Our target was a DUF6673 domain-containing protein from Clostridium, possibly a single domain of it. The site was a largely helical surface, with hydrophobic side chains bordered by charged ones.

Target sequence: MIKINGVEFEFDPFDADEVEKGEKELEKVARKLENPPKNLKSKSESIRYTVKCVGDFLNAVLGEDAAEKVFKGKANFRIAMKAFIEMKEEMVKQDIELEKYMENKLGKYSPNRLERRKNNFNKNKRR

We began with a 63-residue minibinder: MSRRRRFRRRMRRRARRLRREIRRARRRIAAGGDDDDGDADEATLIILQFQLALVEILEVILV

Here is the predicted structure of the unmutated complex.
């Protein structure tokens, strides 16, 4: 579950198929923004183009009505930027939560002491 | 020399370039560039800001 502009969507950042789709669509959006239409001569036109790109991404990754739910009919740059920032923040948060879970489970077998010894050994060799 | 390290290094270079371009656009806007049709610098700034956000996401998510 991921929340974008107050709307919850089903998205599993640890599911291989969903991650692959998200990666493909992010690269597509990046290419579109690196090669914008040459006739974007105003702030309004750039905002509309950006919202279109983000909306297409959201629909492709989160479901056909995702852009409509997130933008609520407004071509708003702040909403588009928040959508990407919130998605980034959620991915980072879930990565951290998974790392903490794994450290907790691995800590039961006391691998921490061995890792500290290896780290100190490598430090000395470099000096 | 892994592909992951090379990709991350490339994204960092793109982010630095984008940050420089954003600073340049902001300085032109502050200097009062082409104010009559003068949303051209603001249009560029919008695109650059979004490009930077995407590069930062790619650095975290994709590799």
């Amino acid at each position: 579950m991921i929340k974008i502009n107050g709307v919850e969507f089903e998205f599993d950042p640890f599911d291989a198929d969903e991650v692959e789709k998200g990666e493909k669509e992010l690269e597509k959006v990046a290419r579109k923004l690196e090669n914008p239409p040459k006739n974007l001569k105003s702030k309004s036109e750039s905002i509309r183009y950006t919202v279109k790109c983000v909306g297409d991404f959201l629909n492709a990754v989160l479901g056909e009505d995702a852009a409509e739910k997130v933008f609520k009919g407004k071509a708003n740059f702040r909403i588009a930027m928040k959508a990407f920032i919130e998605m980034k923040e959620e991915m980072v948060k879930q990565d951290i939560e998974l790392e903490k879970y794994m450290e907790n489970k691995l800590g039961k077998y006391s691998p921490n002491r061995l890792e500290r010894r290896k780290n100190n050994f490598n430090k000395n060799k470099r000096r | 020399m892994s592909r992951r390290r090379r990709f991350r290094r490339r994204m960092r270079r793109r982010a630095r370039r984008l940050r420089r371009e954003i600073r340049r656009a902001r300085r032109r806007i502050a200097a009062g560039g082409d104010d009559d049709d003068g949303d051209a610098d603001e249009a560029t700034l919008i695109i650059l800001q979004f490009q930077l956000a995407l590069v930062e996401i790619l650095e975290v998510i994709l590799v």

Its second helix lay across target L26, L33, F77, M81 and F84, reaching S46 at one end and M91 near the other. Everything said here about structures and binding was computed, not measured. Each variant was compared with the working design, the best one so far, and substitution positions always refer to the binder.

## Variant 1

What A to I at position 43 did to predicted binding was weaken it, so it was dropped. The alanine had rested against target S42, with a backbone hydrogen bond to S46. The variant could not be placed reliably, though crowding by isoleucine was one possible cause.

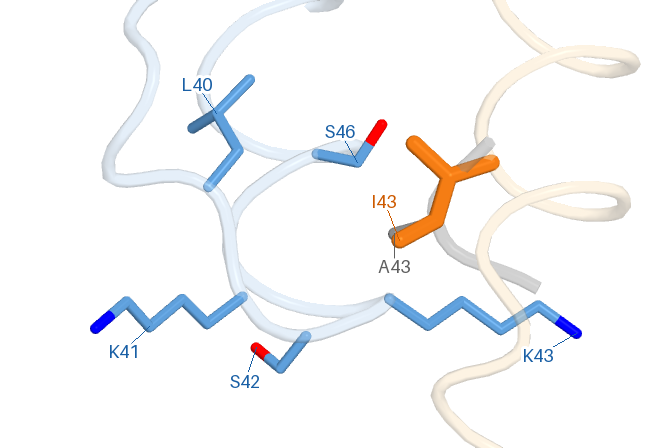
A to I at position 43 near target S42 and S46, with the old side chain gray, the new one orange and target residues blue. The close-ups each come from a single predicted structure, whose polar contacts are dashed; a bond that most other predictions lack is treated as absent in the text.

## Variant 2

Here L to T at position 54 raised predicted binding greatly, giving a new working design. Threonine kept leucine's contacts with target L26, V29 and A30 but no longer reached F84. Binder V60 picked up target M91 and I61 picked up G22, while I57 lost K88. The smaller side chain may have let the helix settle more comfortably.

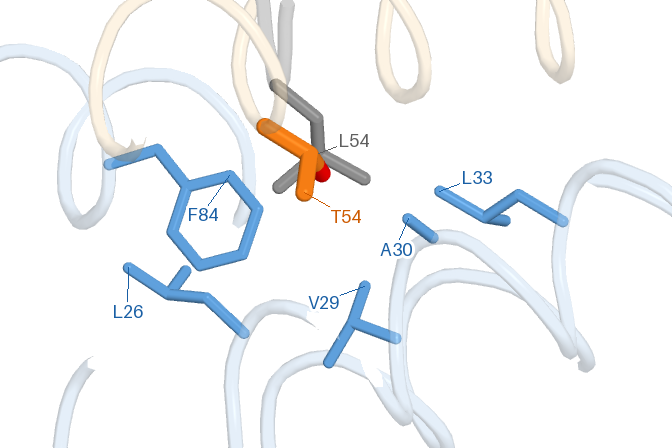
L to T at position 54, with target L26, V29, A30 and F84.

## Variant 3

With A to W at position 43 and V to M at position 60, modelled binding moved sharply downward, and neither was kept. The alanine had sat against target S42, the valine against M91 and V92. Both replacements were larger, but with no trustworthy pose, neither could be singled out.

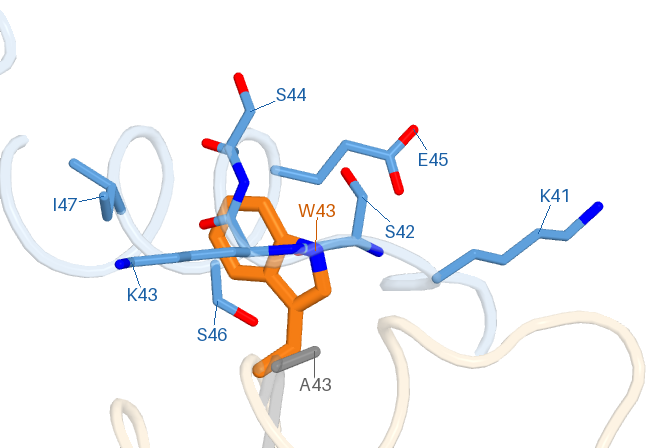
A to W at position 43, overlaid on the earlier design's pose, near target S42 and S46.

## Variant 4

What Q to R at position 51 did to predicted binding was leave it about as it was, so glutamine stayed. Arginine still touched target L33 and also reached E34, but lost the hydrogen bond to the L33 backbone. Those changes may have offset each other.

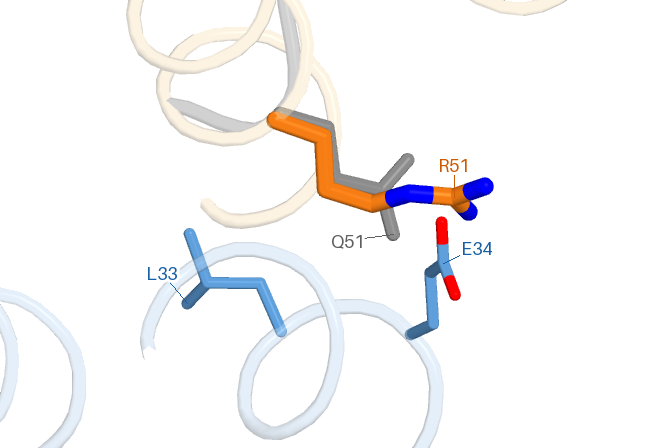
Q to R at position 51, with target L33 and E34.

## Variant 5

Here A to M at position 43 and E to D at position 56 lowered predicted binding greatly and were discarded. Aspartate preserved the salt bridge to target K88. Methionine spread onto target L40 and K41, but its backbone hydrogen bond to S46 was gone, and binder I47 lost S46 too. Bulk at 43 was a plausible cause, though not isolated here.

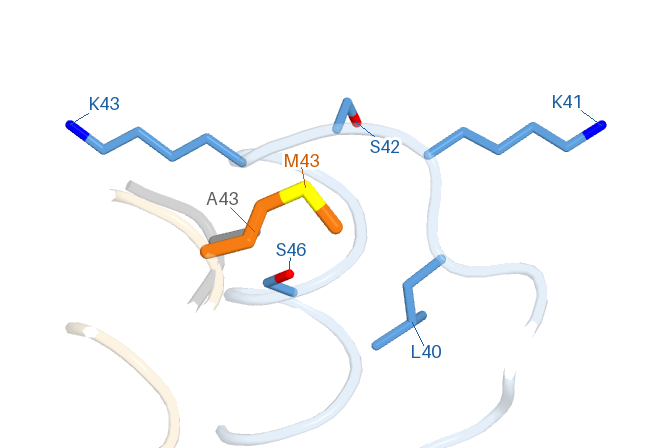
A to M at position 43, with target L40, K41, S42 and S46.

## Variant 6

After T to L at position 54 and E to K at position 56, modelled binding fell steeply, and the working design stood. No dependable pose emerged. The pair undid the earlier gain near target V29 and A30 and replaced the salt-bridge partner of target K88 with a like charge. Either could have hurt.

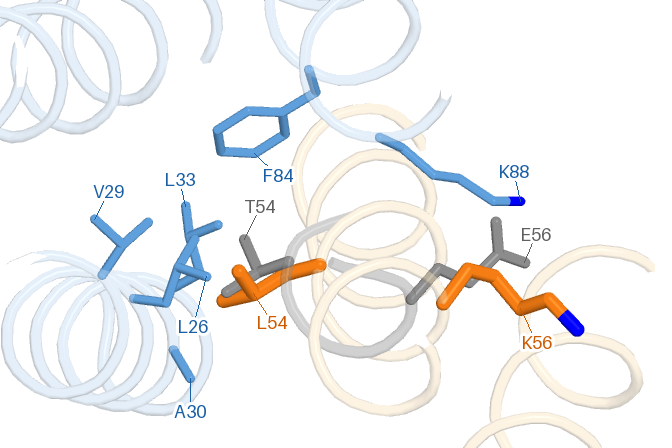
T to L at position 54 and E to K at position 56, with target V29, A30, F84 and K88.

## Variant 7

What L to V at position 58 and I to L at position 61 did to predicted binding was weaken it severely, so both were dropped. Position 58 lost target E23 and E27, and position 61 traded L26 for E23. Binder T54 also lost L26, although E42 gained target K43. Thinner packing around L26 may have contributed.

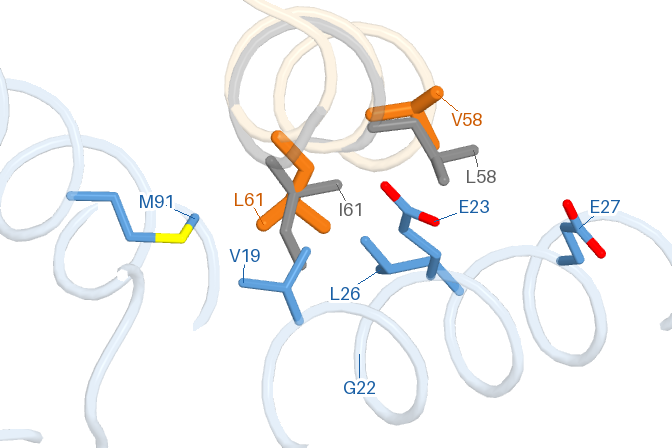
L to V at position 58 and I to L at position 61, with target E23, L26, E27 and M91.

## Variant 8

Here F to M at position 50 and L to M at position 62 raised predicted binding, and both entered the working design. Binder M50 met the same hydrophobic patch as phenylalanine, including target L33, V54, F77, M81 and F84. Binder M62 still touched target E23, while Q51 lost its hydrogen bond. Flexible methionine might have fitted the patch better, but the contacts explained little and credited neither substitution.

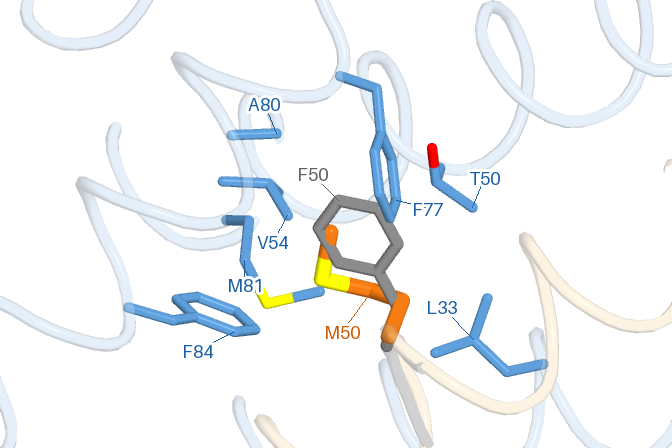
F to M at position 50, with target L33, V54, F77, M81 and F84.

## Variant 9

With I to F at position 46 and I to Y at position 61, modelled binding moved downward, and both isoleucines stayed. Phenylalanine held target K43, I47 and F77 but lost S46, while tyrosine exchanged target E23 for V19. One or both rings may have fitted less neatly than a branched chain.

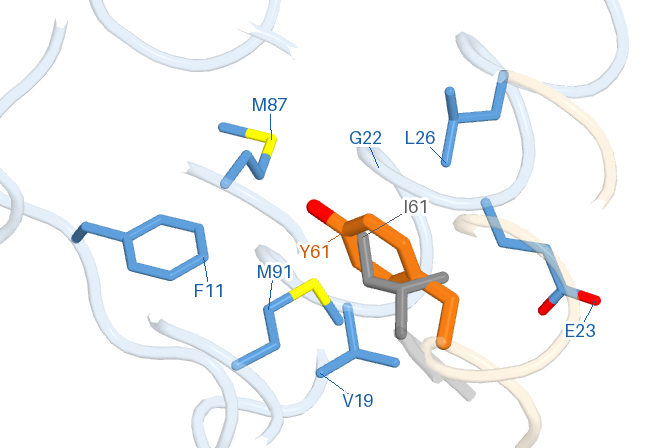
I to Y at position 61, with target V19, G22, E23, L26 and M91.

## Variant 10

What A to V at position 53 and V to A at position 60 did to predicted binding was weaken it, so neither was adopted. Binder V53 added target I85 to M81 and F84. But A60 lost target M91 and only grazed K88 and V92, and binder I61 lost G22. Looser packing at this end may have outweighed the added contact.

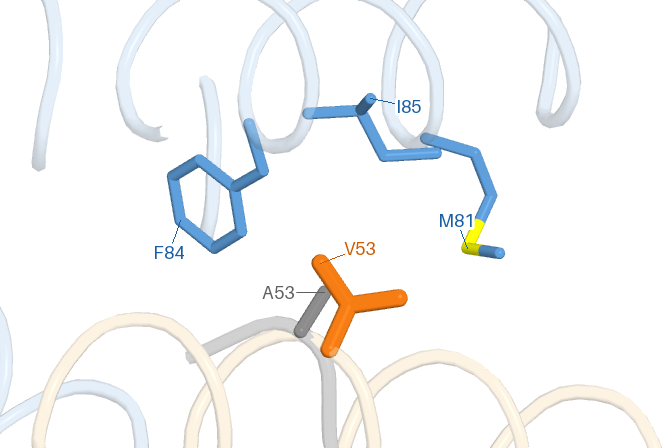
A to V at position 53, with target M81, F84 and I85.

## Variant 11

Here I to V at position 47 kept predicted binding roughly steady and was not retained. Valine held target L33 but lost S46, while binder Q51 regained its hydrogen bond to the L33 backbone and touched E34. The extra carbon of isoleucine seemed dispensable.

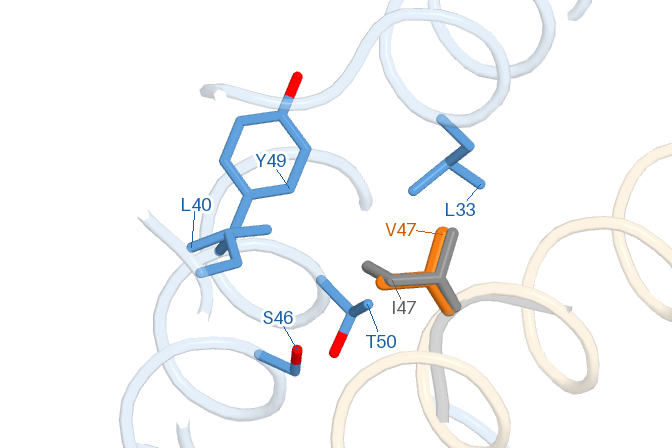
I to V at position 47, with target L33 and S46.

## Variant 12

After F to Y at position 7, modelled binding hardly moved, and phenylalanine stayed. This residue in the binder's first helix had only brushed target E23 and E27. Tyrosine formed a hydrogen bond to E27, perhaps worth little at an edge where water competes.

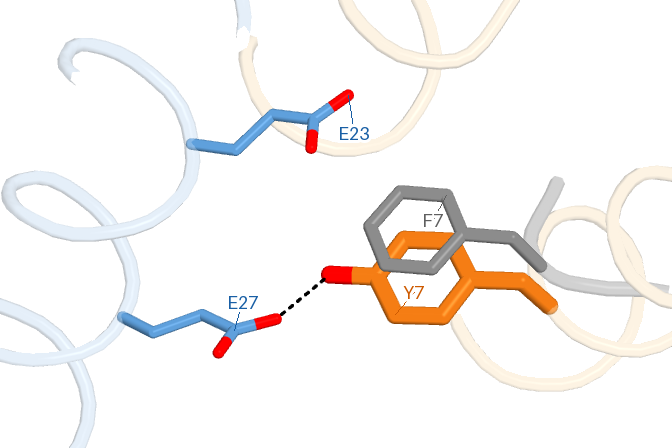
F to Y at position 7, with target E23 and E27.

## Variant 13

What I to V at position 46 and E to L at position 56 did to predicted binding was weaken it, and the pair was set aside. Valine no longer reached target K43. Leucine still lay against target K88 but, being uncharged, could not form the salt bridge. Either loss might have mattered.

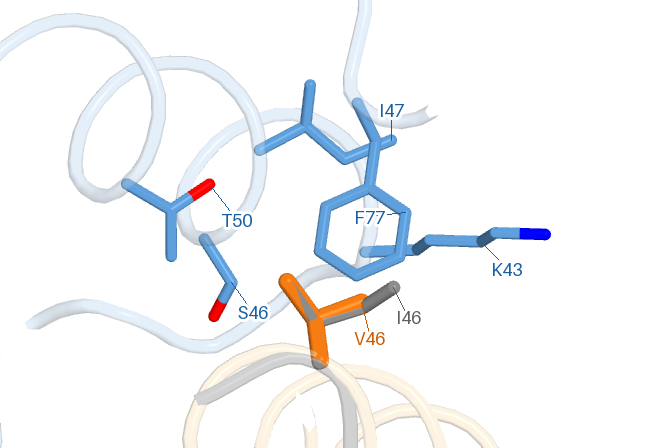
I to V at position 46, with target K43, S46, I47 and F77.

## Variant 14

Here E to L at position 56 and V to H at position 60 lowered predicted binding greatly and were discarded. The salt bridge vanished, leucine scarcely meeting target K88, and histidine kept V92 but lost M91. Binder A53 also lost target F84, and I61 lost G22. Polar histidine may have suited this hydrophobic spot poorly, compounding the missing charge.

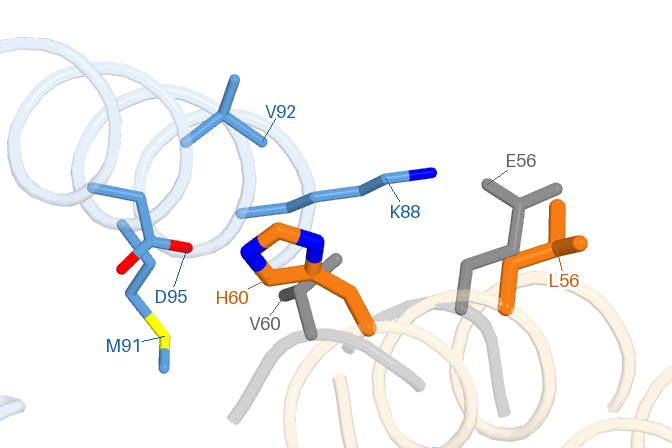
E to L at position 56 and V to H at position 60, with target K88, M91 and V92.

## Variant 15

With T to I at position 54, modelled binding moved far downward, so threonine stayed. Isoleucine reached target F84 as well as L26, V29 and A30, and binder I57 regained target K88, both as with the original leucine. Because isoleucine branches like threonine, its greater size or missing hydroxyl was the likelier problem. More contact had not meant a better fit.

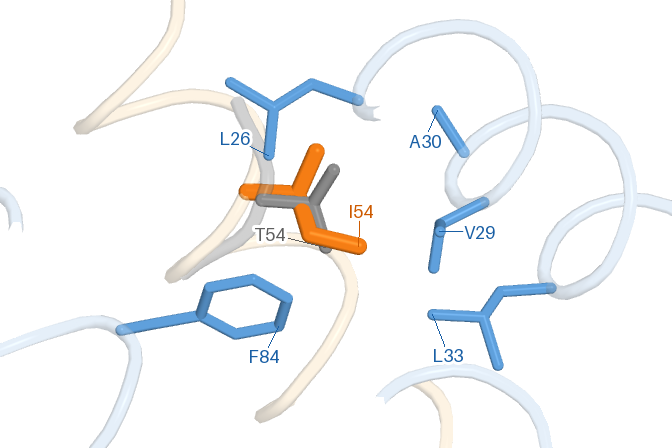
T to I at position 54, with target L26, V29, A30 and F84.

## Variant 16

What I to V at position 57 and L to R at position 58 did to predicted binding was strengthen it, and both joined the working design. Valine kept target L26 and F84. Arginine kept L26 but lost E27, and binder T54 lost L26. Less bulk at 57, or positive charge near target E23 and E27, might have helped, but no new salt bridge appeared and the cause remained open.

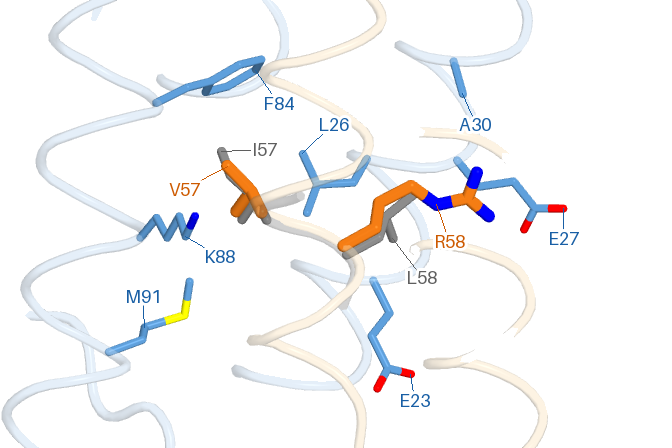
I to V at position 57 and L to R at position 58, with target E23, L26, E27 and F84.

## Variant 17

Here Q to R at position 51, on the updated working design, kept predicted binding about steady and was not adopted. Both side chains simply lay against target L33, which suggested that the charge added little.

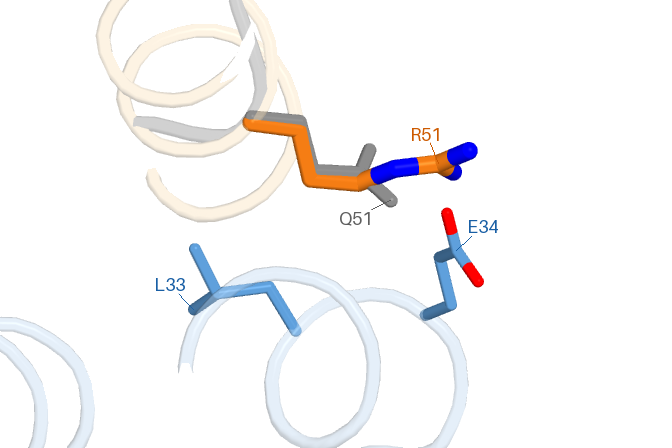
Q to R at position 51, with target L33 and E34.

## Variant 18

After I to V at position 46 and Q to R at position 51, modelled binding moved neither clearly up nor down, and the working design stood. Valine again lost target K43, arginine stayed on L33, and binder V57 gained target M87. This tolerance of valine pointed to the lost salt bridge as the trouble in variant 13, although the background differed.

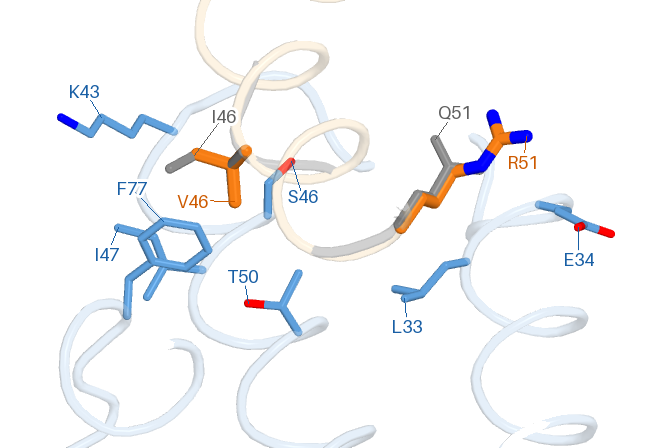
I to V at position 46 and Q to R at position 51, with target L33, K43, S46 and F77.

## What the predictions favored

The best design was variant 16: MSRRRRFRRRMRRRARRLRREIRRARRRIAAGGDDDDGDADEATLIILQMQLATVEVREVIMV

It carried M50, T54, V57, R58 and M62, had a confidently modelled interface, and was predicted to bind far better than the start.

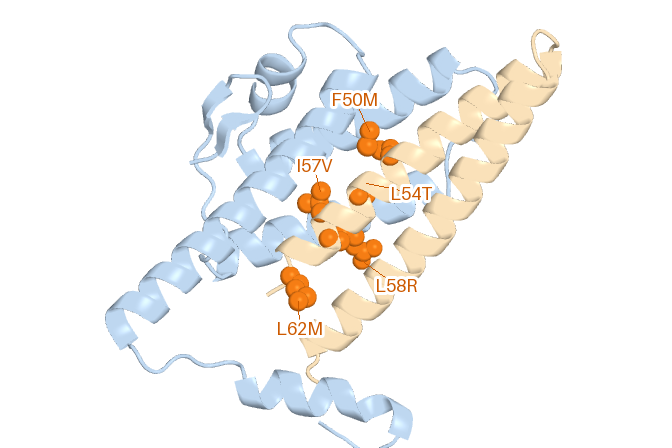
The final complex, with the target pale blue, the binder pale orange and side chains changed from the start as orange spheres.

The predictions favored a helix anchored by hydrophobic side chains of modest size. Binder M50 filled the central patch between target L33, F77, M81 and F84, with A53 and V57 alongside. Binder I46, or valine there, covered target I47 and F77, while V60 and I61 packed around target M91.

The clearest preference was at binder position 54, facing target V29 and A30, where small, polar threonine far outdid leucine and isoleucine. Position 43 did best as alanine beside target S42 and S46, and position 56 as glutamate paired with target K88. Positions 7, 47 and 51 tolerated the substitutions tried, while M50 with M62, and V57 with R58, earned their places only as pairs.

The things to avoid were bulk at 43 and larger hydrophobic side chains at 54. On weaker evidence from paired substitutions, the predictions also disfavored removing the negative charge at 56, replacing valine at 60, and placing aromatic rings at 46 and 61.